Nanobody variants against Trichoderma SSCRP

The target is SSCRP, a protein from the fungus Trichoderma. Its site combines loops, strands and short helical segments, and includes the end of the chain.

Target sequence: MRFSEIFTFVACLATTAMAGADDKTPKASPSVYVCEHVGFGGLCRHLGAPLDSCQNVPADLNHKLSAVRPNLAAGVCRFYDDFNCQGNSFISTYPGVSDIVSIHPAFNDKIISFKCTGI

Starting nanobody (VHH) sequence: QVQLVESGGALVQPGGSLRLSCAASGFTFSINITRWYRQAPGKEREWVAGISSIGGYTKYEDSVKGRFTISRDDARNTVYLQMNSLKPEDTAVYYCAKLVVISDSELPTYWGQGTQVTVSS

This is the structural model for those sequences.
Amino acid sequence: MRFSEIFTFVACLATTAMAGADDKTPKASPSVYVCEHVGFGGLCRHLGAPLDSCQNVPADLNHKLSAVRPNLAAGVCRFYDDFNCQGNSFISTYPGVSDIVSIHPAFNDKIISFKCTGI
Amino acid sequence: QVQLVESGGALVQPGGSLRLSCAASGFTFSINITRWYRQAPGKEREWVAGISSIGGYTKYEDSVKGRFTISRDDARNTVYLQMNSLKPEDTAVYYCAKLVVISDSELPTYWGQGTQVTVSS
Repeated sequence: MRFSEIFTFVACLATTAMAGADDKTPKASPSVYVCEHVGFGGLCRHLGAPLDSCQNVPADLNHKLSAVRPNLAAGVCRFYDDFNCQGNSFISTYPGVSDIVSIHPAFNDKIISFKCTGI
Repeated sequence: QVQLVESGGALVQPGGSLRLSCAASGFTFSINITRWYRQAPGKEREWVAGISSIGGYTKYEDSVKGRFTISRDDARNTVYLQMNSLKPEDTAVYYCAKLVVISDSELPTYWGQGTQVTVSS
């Protein structure tokens, strides 16, 4: 049970959904939700994702990630297997990758940095 | 076959309004970002607005905020750009683009042919 506030963005119902479907989320700062285990289990954290800025995964989480989820504000994110957005990479957008082991096996426990460019 | 077709460009007076449409066909992908770009004569193409396919999240370039609204109609597979309070500096060819996630390393961008908007007295 984490961050029950996350579940409210859809429940605002679509009274203005066609014009701004997730009325709370469009104002949120860009971020990436990351977890140790597939299915967003284990140790999880929200990492800031200032747009067009390379972010290194904190040392206590690098080499451990098996699930990643950019929020809508982060838009298109590229995840790298080396520091400072170097090395091999894959692309993800919301809702992210809940099972890196299956979807991106070369990147399981390999993600070290990321960069998001927005929508 | 993926196709994007823009429409709705016209000659309009300052202060006027237009609605541009970007009709998509041949898309089988569910996760994508649709963007409007514009290119004025002698200038580089610039991003104007974007909308995500999931959640309907929108974002605008600063000079159009409050005047332009991007929206989508999933039943018609169409994205709109409502442009109000038009200014001469909005004169450009407007392009829609669709960024589609098709693999772990490929984010191809598909482009329409563009529609001319001219704001002039």

Numbering is sequential along each chain and follows no antibody scheme. All structures are computed, and every effect reported comes from a prediction model's assessment of the interface, not from measurement.

At the start, binder Ile33, Tyr57 and Lys59 surround the target's C-terminal Ile119, binder Ile54 rests on target Tyr94, and CDR3 lies by target Val76, Ile91 and His104. Each trial is compared with the parent sequence, the best design so far.

Trial 1 combines p.Ser52Leu in CDR2 with p.Asp104Ser and p.Leu107Pro in CDR3. Binder Ser52 grazes target Leu72, Asp104 has a backbone hydrogen bond with target Ile91 and rests on target His104, and Leu107 covers target Val76. The variant is predicted to perform on par with the parent sequence, which is kept. The pose shifts and the backbone bond disappears, but Pro107 meets target Ile91 and binder Leu99 takes over at target Val76, perhaps offsetting the loss.

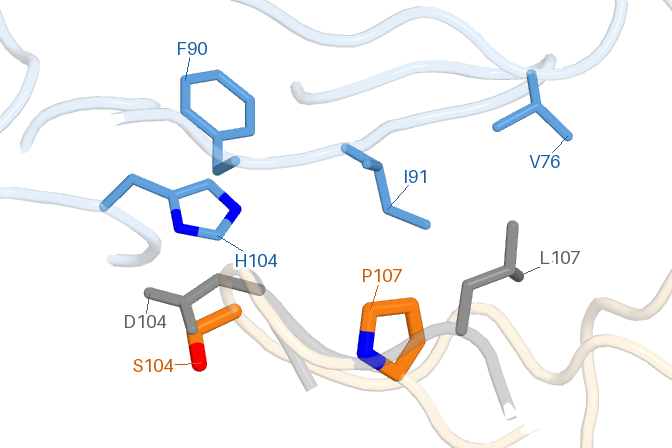
Mutations p.Asp104Ser and p.Leu107Pro, with old side chains in gray, new ones in orange, and target Val76, Phe90, Ile91 and His104 in blue. These views use one predicted model apiece and draw its polar contacts as dashes; some don't hold up in repeat predictions, and the text doesn't count them.

Trial 2 is p.Gly50Leu, at a CDR2 glycine just within reach of target Ile119. Predicted affinity falls sharply. The model cannot place the binder reliably, possibly because a leucine takes up room that the target's terminus needs.

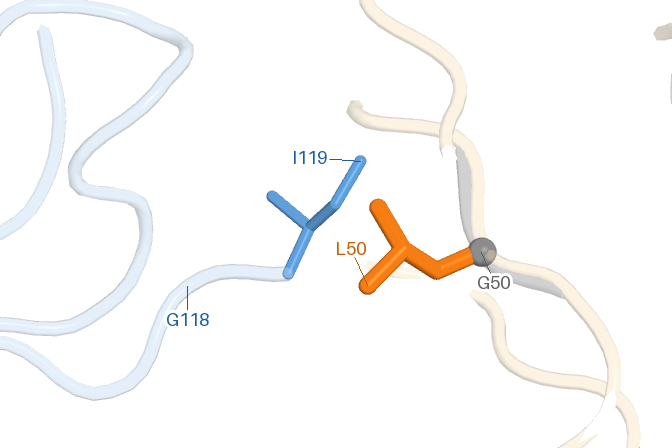
Mutation p.Gly50Leu laid onto the parent pose, with target Gly118 and Ile119.

Trial 3 is p.Arg35Asn in CDR1, where the arginine lightly touches target Gly118 and Ile119. The modelled interface becomes weaker, and its geometry is uncertain. A long, positive side chain may suit the target's terminal carboxylate and nearby carbonyls better than a short, neutral one.

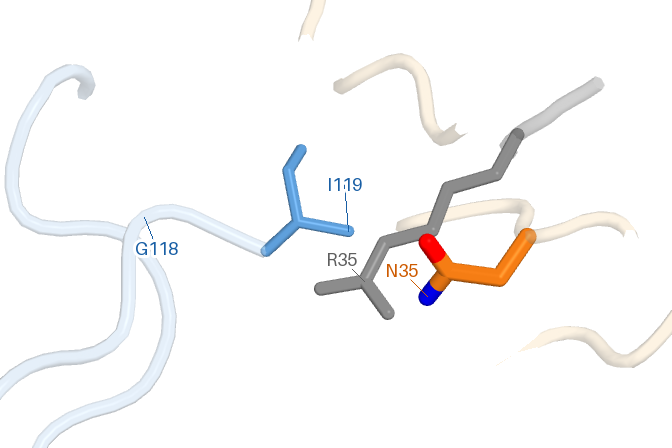
Mutation p.Arg35Asn with target Gly118 and Ile119.

Trial 4 is p.Ile33Tyr, at a CDR1 residue lying against target Ile119. The variant is predicted to perform about as well as the parent sequence and is not carried forward. In a shifted pose, Tyr33 hydrogen bonds to the backbone of target Gly75 and contacts target Val76, Thr93 and Ile119. The added contacts bring no evident benefit.

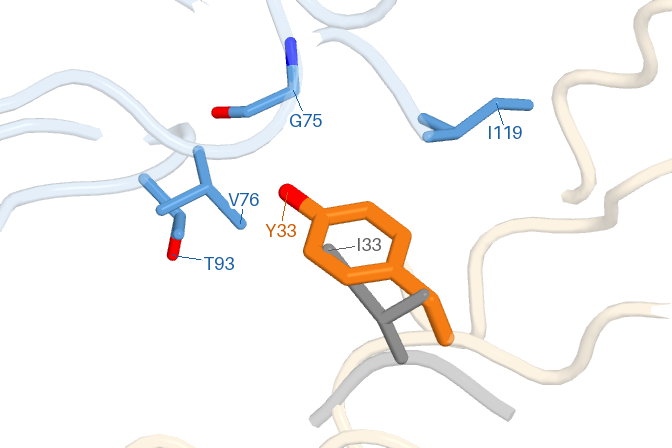
Mutation p.Ile33Tyr with target Gly75, Val76, Thr93 and Ile119.

Trial 5 makes one mutation in each CDR: p.Arg35Gly, p.Tyr57Ala and p.Ser105Gly. Binder Tyr57 spans target Pro26, Leu72, Ala73 and Ile119, while Arg35 grazes the target's terminus and Ser105 grazes target Arg78 and Ile91. Predicted affinity falls steeply, and no dependable pose emerges. Removing two large side chains around target Ile119 is a plausible cause, though the mutations are not separated.

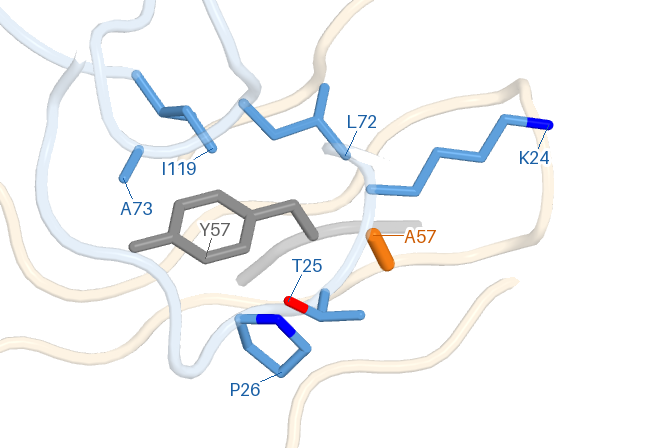
Mutation p.Tyr57Ala with target Pro26, Leu72, Ala73 and Ile119.

Trial 6 combines p.Ile33Trp, p.Tyr57Ile and p.Asp104Leu. Binder Ile33 and Tyr57 flank target Ile119, and Asp104 pairs with the backbone of target Ile91. The interface is expected to become weaker. The binder's placement is unclear, so blame cannot be assigned, but the reshaped surface may fit target Ile119 less well.

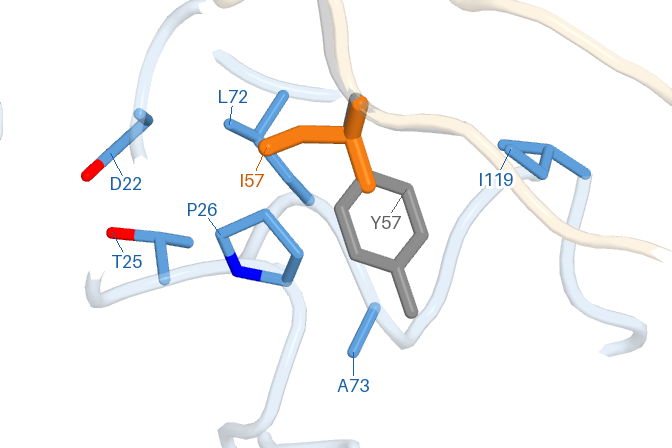
Mutation p.Tyr57Ile laid onto the parent pose, with target Pro26, Leu72, Ala73 and Ile119.

Trial 7 is p.Val101Thr, at a CDR3 valine that brushes target Thr93. Predicted performance matches that of the parent sequence, which stays. Thr101 has no lasting contact, but the pose shifts, and binder Asn32 and Arg35 gain hydrogen bonds to target Thr93 and Gly118, respectively. A polar side chain of similar size seems tolerable here.

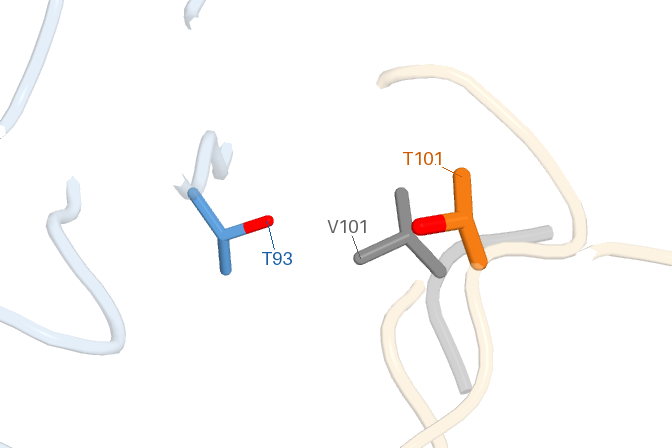
Mutation p.Val101Thr with target Thr93.

Trial 8 combines p.Gly56Leu in CDR2 with p.Asp104Thr and p.Glu106Val in CDR3. Binder Gly56 has no consistent contact, Asp104 bonds to target Ile91, and Glu106 grazes that same residue. Predicted affinity stays level, and the parent sequence is retained. Thr104 loses the backbone bond as the pose moves, while binder Arg35 bonds to target Gly118 and binder Val101 settles on target Thr93. These changes may cancel out.

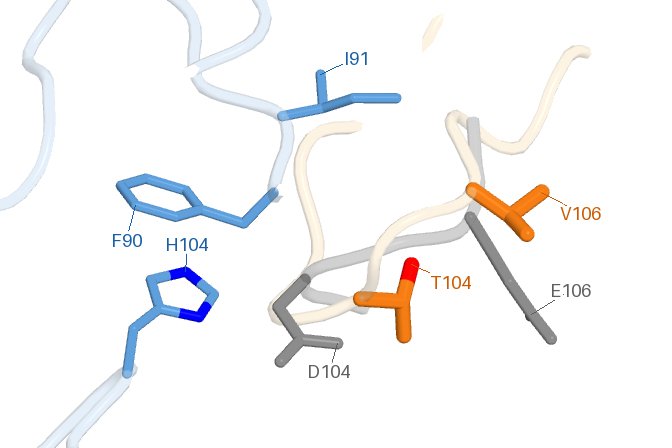
Mutations p.Asp104Thr and p.Glu106Val with target Phe90, Ile91 and His104.

Trial 9 is p.Asp104His alone, replacing the aspartate that bonds to target Ile91 and leans on the target's own His104. The modelled interface becomes stronger, and this variant becomes the parent sequence. Binder His104 keeps the backbone bond and lies against target Phe90. In the adjusted pose, binder Ile31 reaches target Thr93, and binder Ile33 reaches target Gly75 and Val76. The gain may come from the ring contact, the closer seating of CDR1, or both.

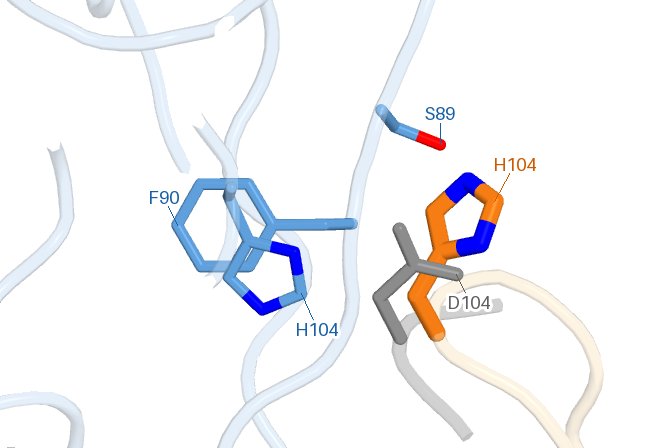
Mutation p.Asp104His with target Ser89, Phe90 and His104.

Trial 10 is p.Tyr57Arg, at the CDR2 tyrosine now covering target Leu72, Ala73 and Ile119. The variant is predicted to perform far worse than the parent sequence. Arg57 retains only target Ala73. The binder shifts and loses CDR1 contacts, although its Lys59 gains a salt bridge to target Asp52. A flexible, charged side chain is probably a poor substitute for a ring on this nonpolar patch.

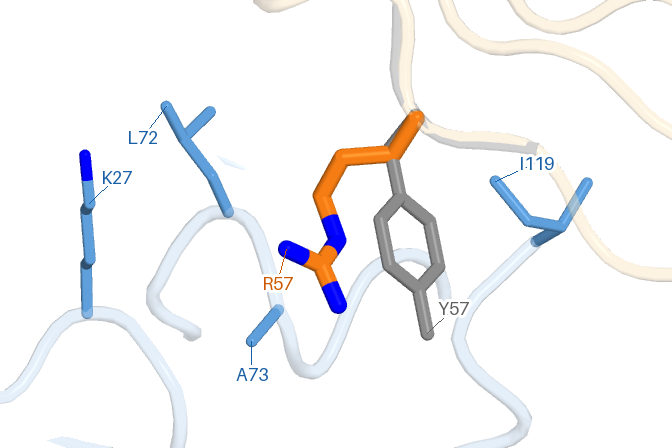
Mutation p.Tyr57Arg, with the parent binder laid onto the new pose, beside target Lys27, Leu72, Ala73 and Ile119.

Trial 11 applies p.Ile33Tyr to the current parent sequence, in which Ile33 contacts target Gly75, Val76 and Ile119. Predicted affinity falls. Tyr33 again bonds to target Gly75, but the pose moves, separating binder Ile31 from target Thr93 and binder Trp47 from target Ile119, and breaking the bond from binder Arg35 to target Gly118. The larger ring, neutral in trial 4, seems here to displace useful neighbouring contacts.

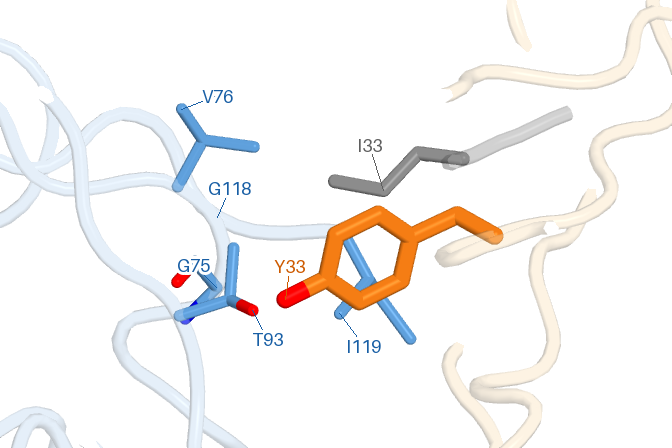
Mutation p.Ile33Tyr with target Gly75, Val76, Thr93, Gly118 and Ile119.

Trial 12 combines p.Arg35Trp, p.Tyr57Gln and p.Lys59Leu. All three original residues touch target Ile119, Lys59 only lightly, and Arg35 also bonds to the backbone of target Gly118. The interface is expected to become much weaker, and no reliable pose is found. This fits earlier losses involving binder positions 35 and 57, without isolating either.

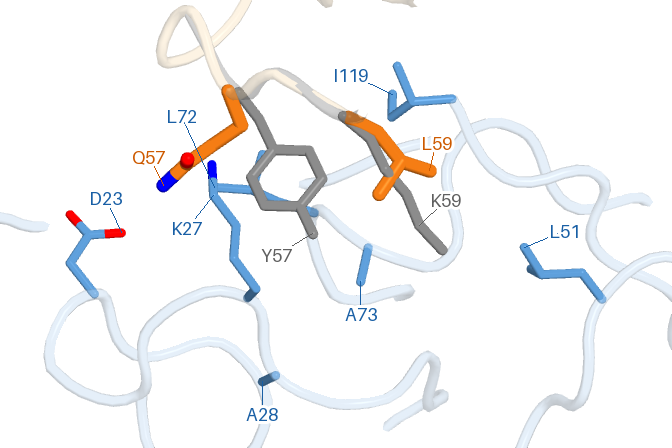
Mutations p.Tyr57Gln and p.Lys59Leu laid onto the parent pose, with target Lys27, Leu72, Ala73 and Ile119.

Trial 13 is p.Ser52Gly, at a CDR2 serine that skims target Ile119. The variant is predicted to perform on par with the parent sequence, which is kept. Gly52 makes the same glancing contact, suggesting that the hydroxyl contributes little.

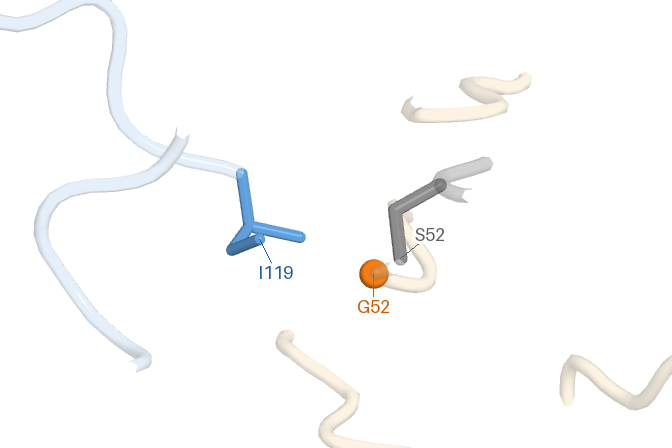
Mutation p.Ser52Gly with target Ile119.

Trial 14 combines p.Tyr57Lys, p.Ser105Trp and p.Glu106Ile. Binder Tyr57 covers its nonpolar patch, the Ser105 backbone bonds to target Arg78, and Glu106 brushes target Ile91. Predicted affinity drops far below that of the parent sequence, and the pose is unresolved. A positive charge replacing the ring recalls trial 10, though the CDR3 mutations may also contribute.

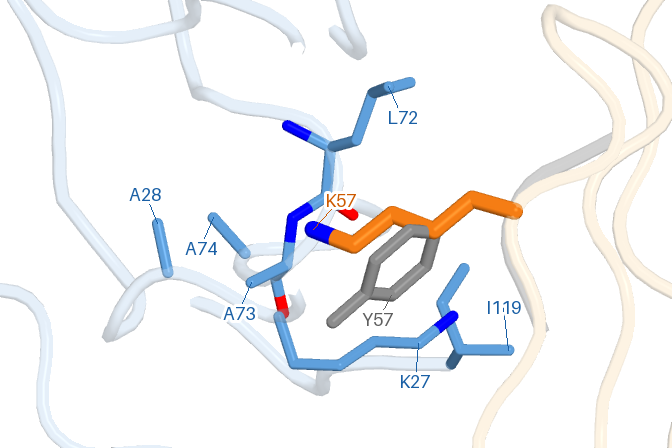
Mutation p.Tyr57Lys laid onto the parent pose, with target Leu72, Ala73 and Ile119.

Trial 15 combines p.Ile31His in CDR1 with p.Gly50Val and p.Ile54Arg in CDR2. Binder Ile31 rests on target Thr93, Gly50 grazes target Ile119, and Ile54 meets target Tyr94. The modelled interface becomes much weaker, with no trustworthy placement. Crowding at binder position 50 would agree with trial 2, but losing two nonpolar side chains could matter as much.

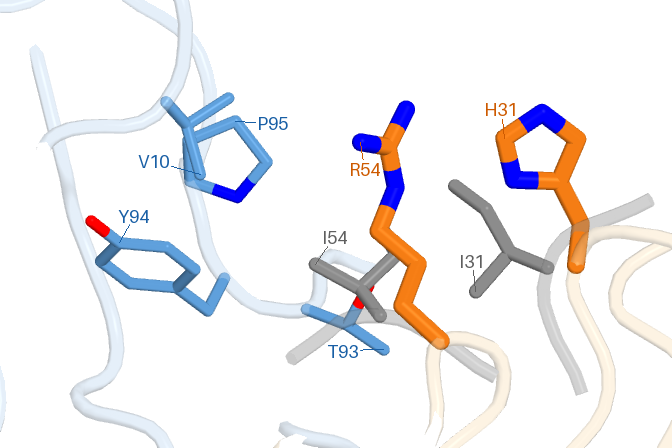
Mutations p.Ile54Arg and p.Ile31His laid onto the parent pose, with target Thr93, Tyr94 and Pro95.

Trial 16 is p.Gly55Phe, at a CDR2 glycine with no consistent target contact. The variant is predicted to perform far better and becomes the parent sequence. Phe55 lies against target Leu72 and Tyr94, while binder Ile54 moves from target Tyr94 to Leu72 and Thr93. Binder Ile33 and His104 lose their packing against target Val76 and Phe90, respectively. Burial of nonpolar surface under the new ring probably outweighs those losses.

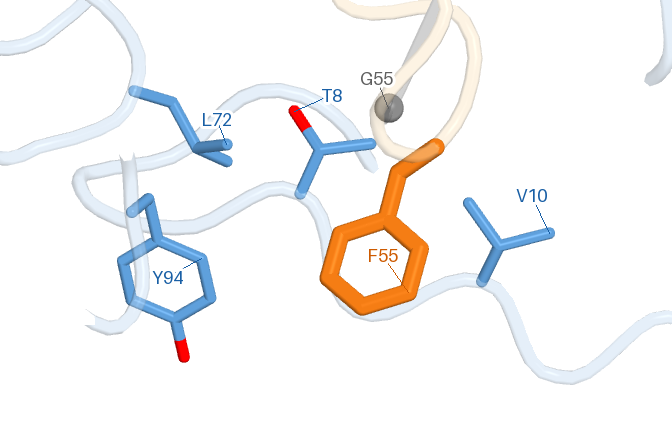
Mutation p.Gly55Phe with target Thr8, Val10, Leu72 and Tyr94.

Trial 17 is p.Arg35Gln. The arginine now bonds to the backbones of target Thr117 and Gly118 and lies along target Ile119. Predicted affinity falls sharply, and the model settles on no clear pose. Like asparagine in trial 3, glutamine can donate hydrogen bonds but lacks the charge and reach that the target's terminus seems to favor.

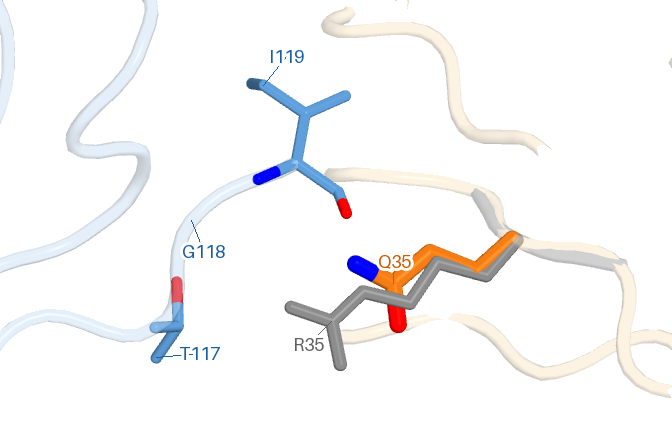
Mutation p.Arg35Gln laid onto the parent pose, with target Thr117, Gly118 and Ile119.

Trial 18 is p.Ser30Pro, at a CDR1 serine without a lasting target contact. The modelled interface becomes neither stronger nor weaker, and the parent sequence stays. The pose shifts, but Pro30 also remains unengaged, which likely explains the tolerance.

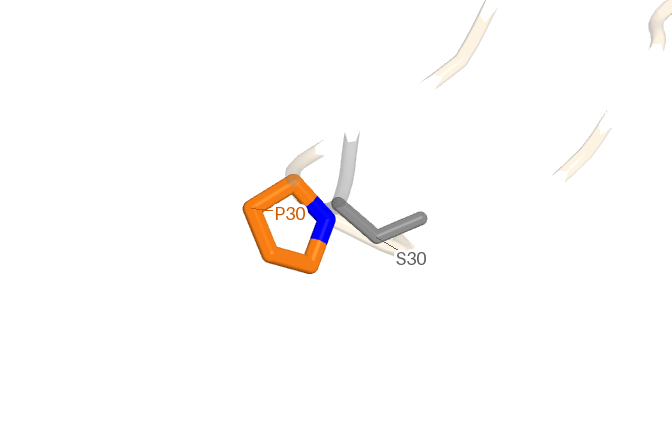
Mutation p.Ser30Pro, with no target residue close enough to be drawn.

Trial 19 combines p.His104Asp, p.Ser105Thr and p.Pro108Lys in CDR3. The backbones of binder His104 and Ser105 bond to target Ile91 and Arg78, respectively, while Pro108 has no stable contact. The variant is predicted to perform better than the parent sequence and is carried forward. Both bonds persist, the restored Asp104 rests on target His104, and Lys108 finds no regular partner on the target. These contacts do not clearly explain the gain, and no single mutation can be credited.

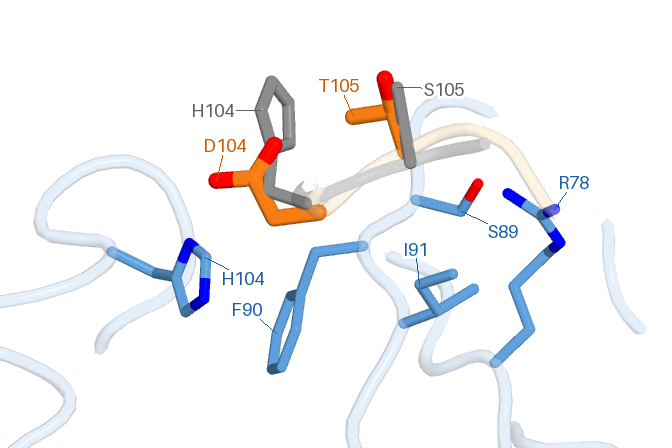
Mutations p.His104Asp and p.Ser105Thr with target Arg78, Phe90, Ile91 and His104.

The best design overall is the trial 19 variant, which differs from the start by p.Gly55Phe, p.Ser105Thr and p.Pro108Lys. It is predicted to bind far better than the start, and its interface is modelled with confidence.

Final sequence: QVQLVESGGALVQPGGSLRLSCAASGFTFSINITRWYRQAPGKEREWVAGISSIFGYTKYEDSVKGRFTISRDDARNTVYLQMNSLKPEDTAVYYCAKLVVISDTELKTYWGQGTQVTVSS

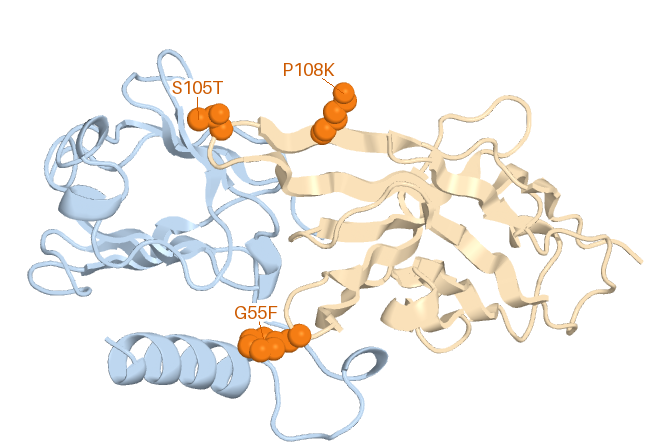
The whole final complex, with the target in pale blue, the binder in pale orange, and side chains that differ from the start as orange spheres.

The predictions favor a binder that encloses the target's C-terminal Ile119. Binder Arg35 supplies a long, positive side chain that bonds to the target backbone from Thr117 to Ile119, supported by binder Ile33, Lys59 and framework Trp47. They also favor two aromatic residues in CDR2: Tyr57 across target Leu72, Ala73 and Ile119, and Phe55 against target Leu72 and Tyr94, with binder Ile54 alongside.

In CDR3, the favored design has backbone hydrogen bonds from positions 104 and 105 to target Ile91 and Arg78, with nonpolar Val101 and Leu107 on target Val76. Both Asp and His preserve the bond at binder position 104, and the preference between them may depend on the surrounding sequence. Binder positions 30, 52 and 101 tolerate the substitutions tried. The predictions argue against replacing Arg35, exchanging Tyr57 for a charged or other nonaromatic residue, or adding bulk at Gly50, and they show nothing gained by enlarging Ile33.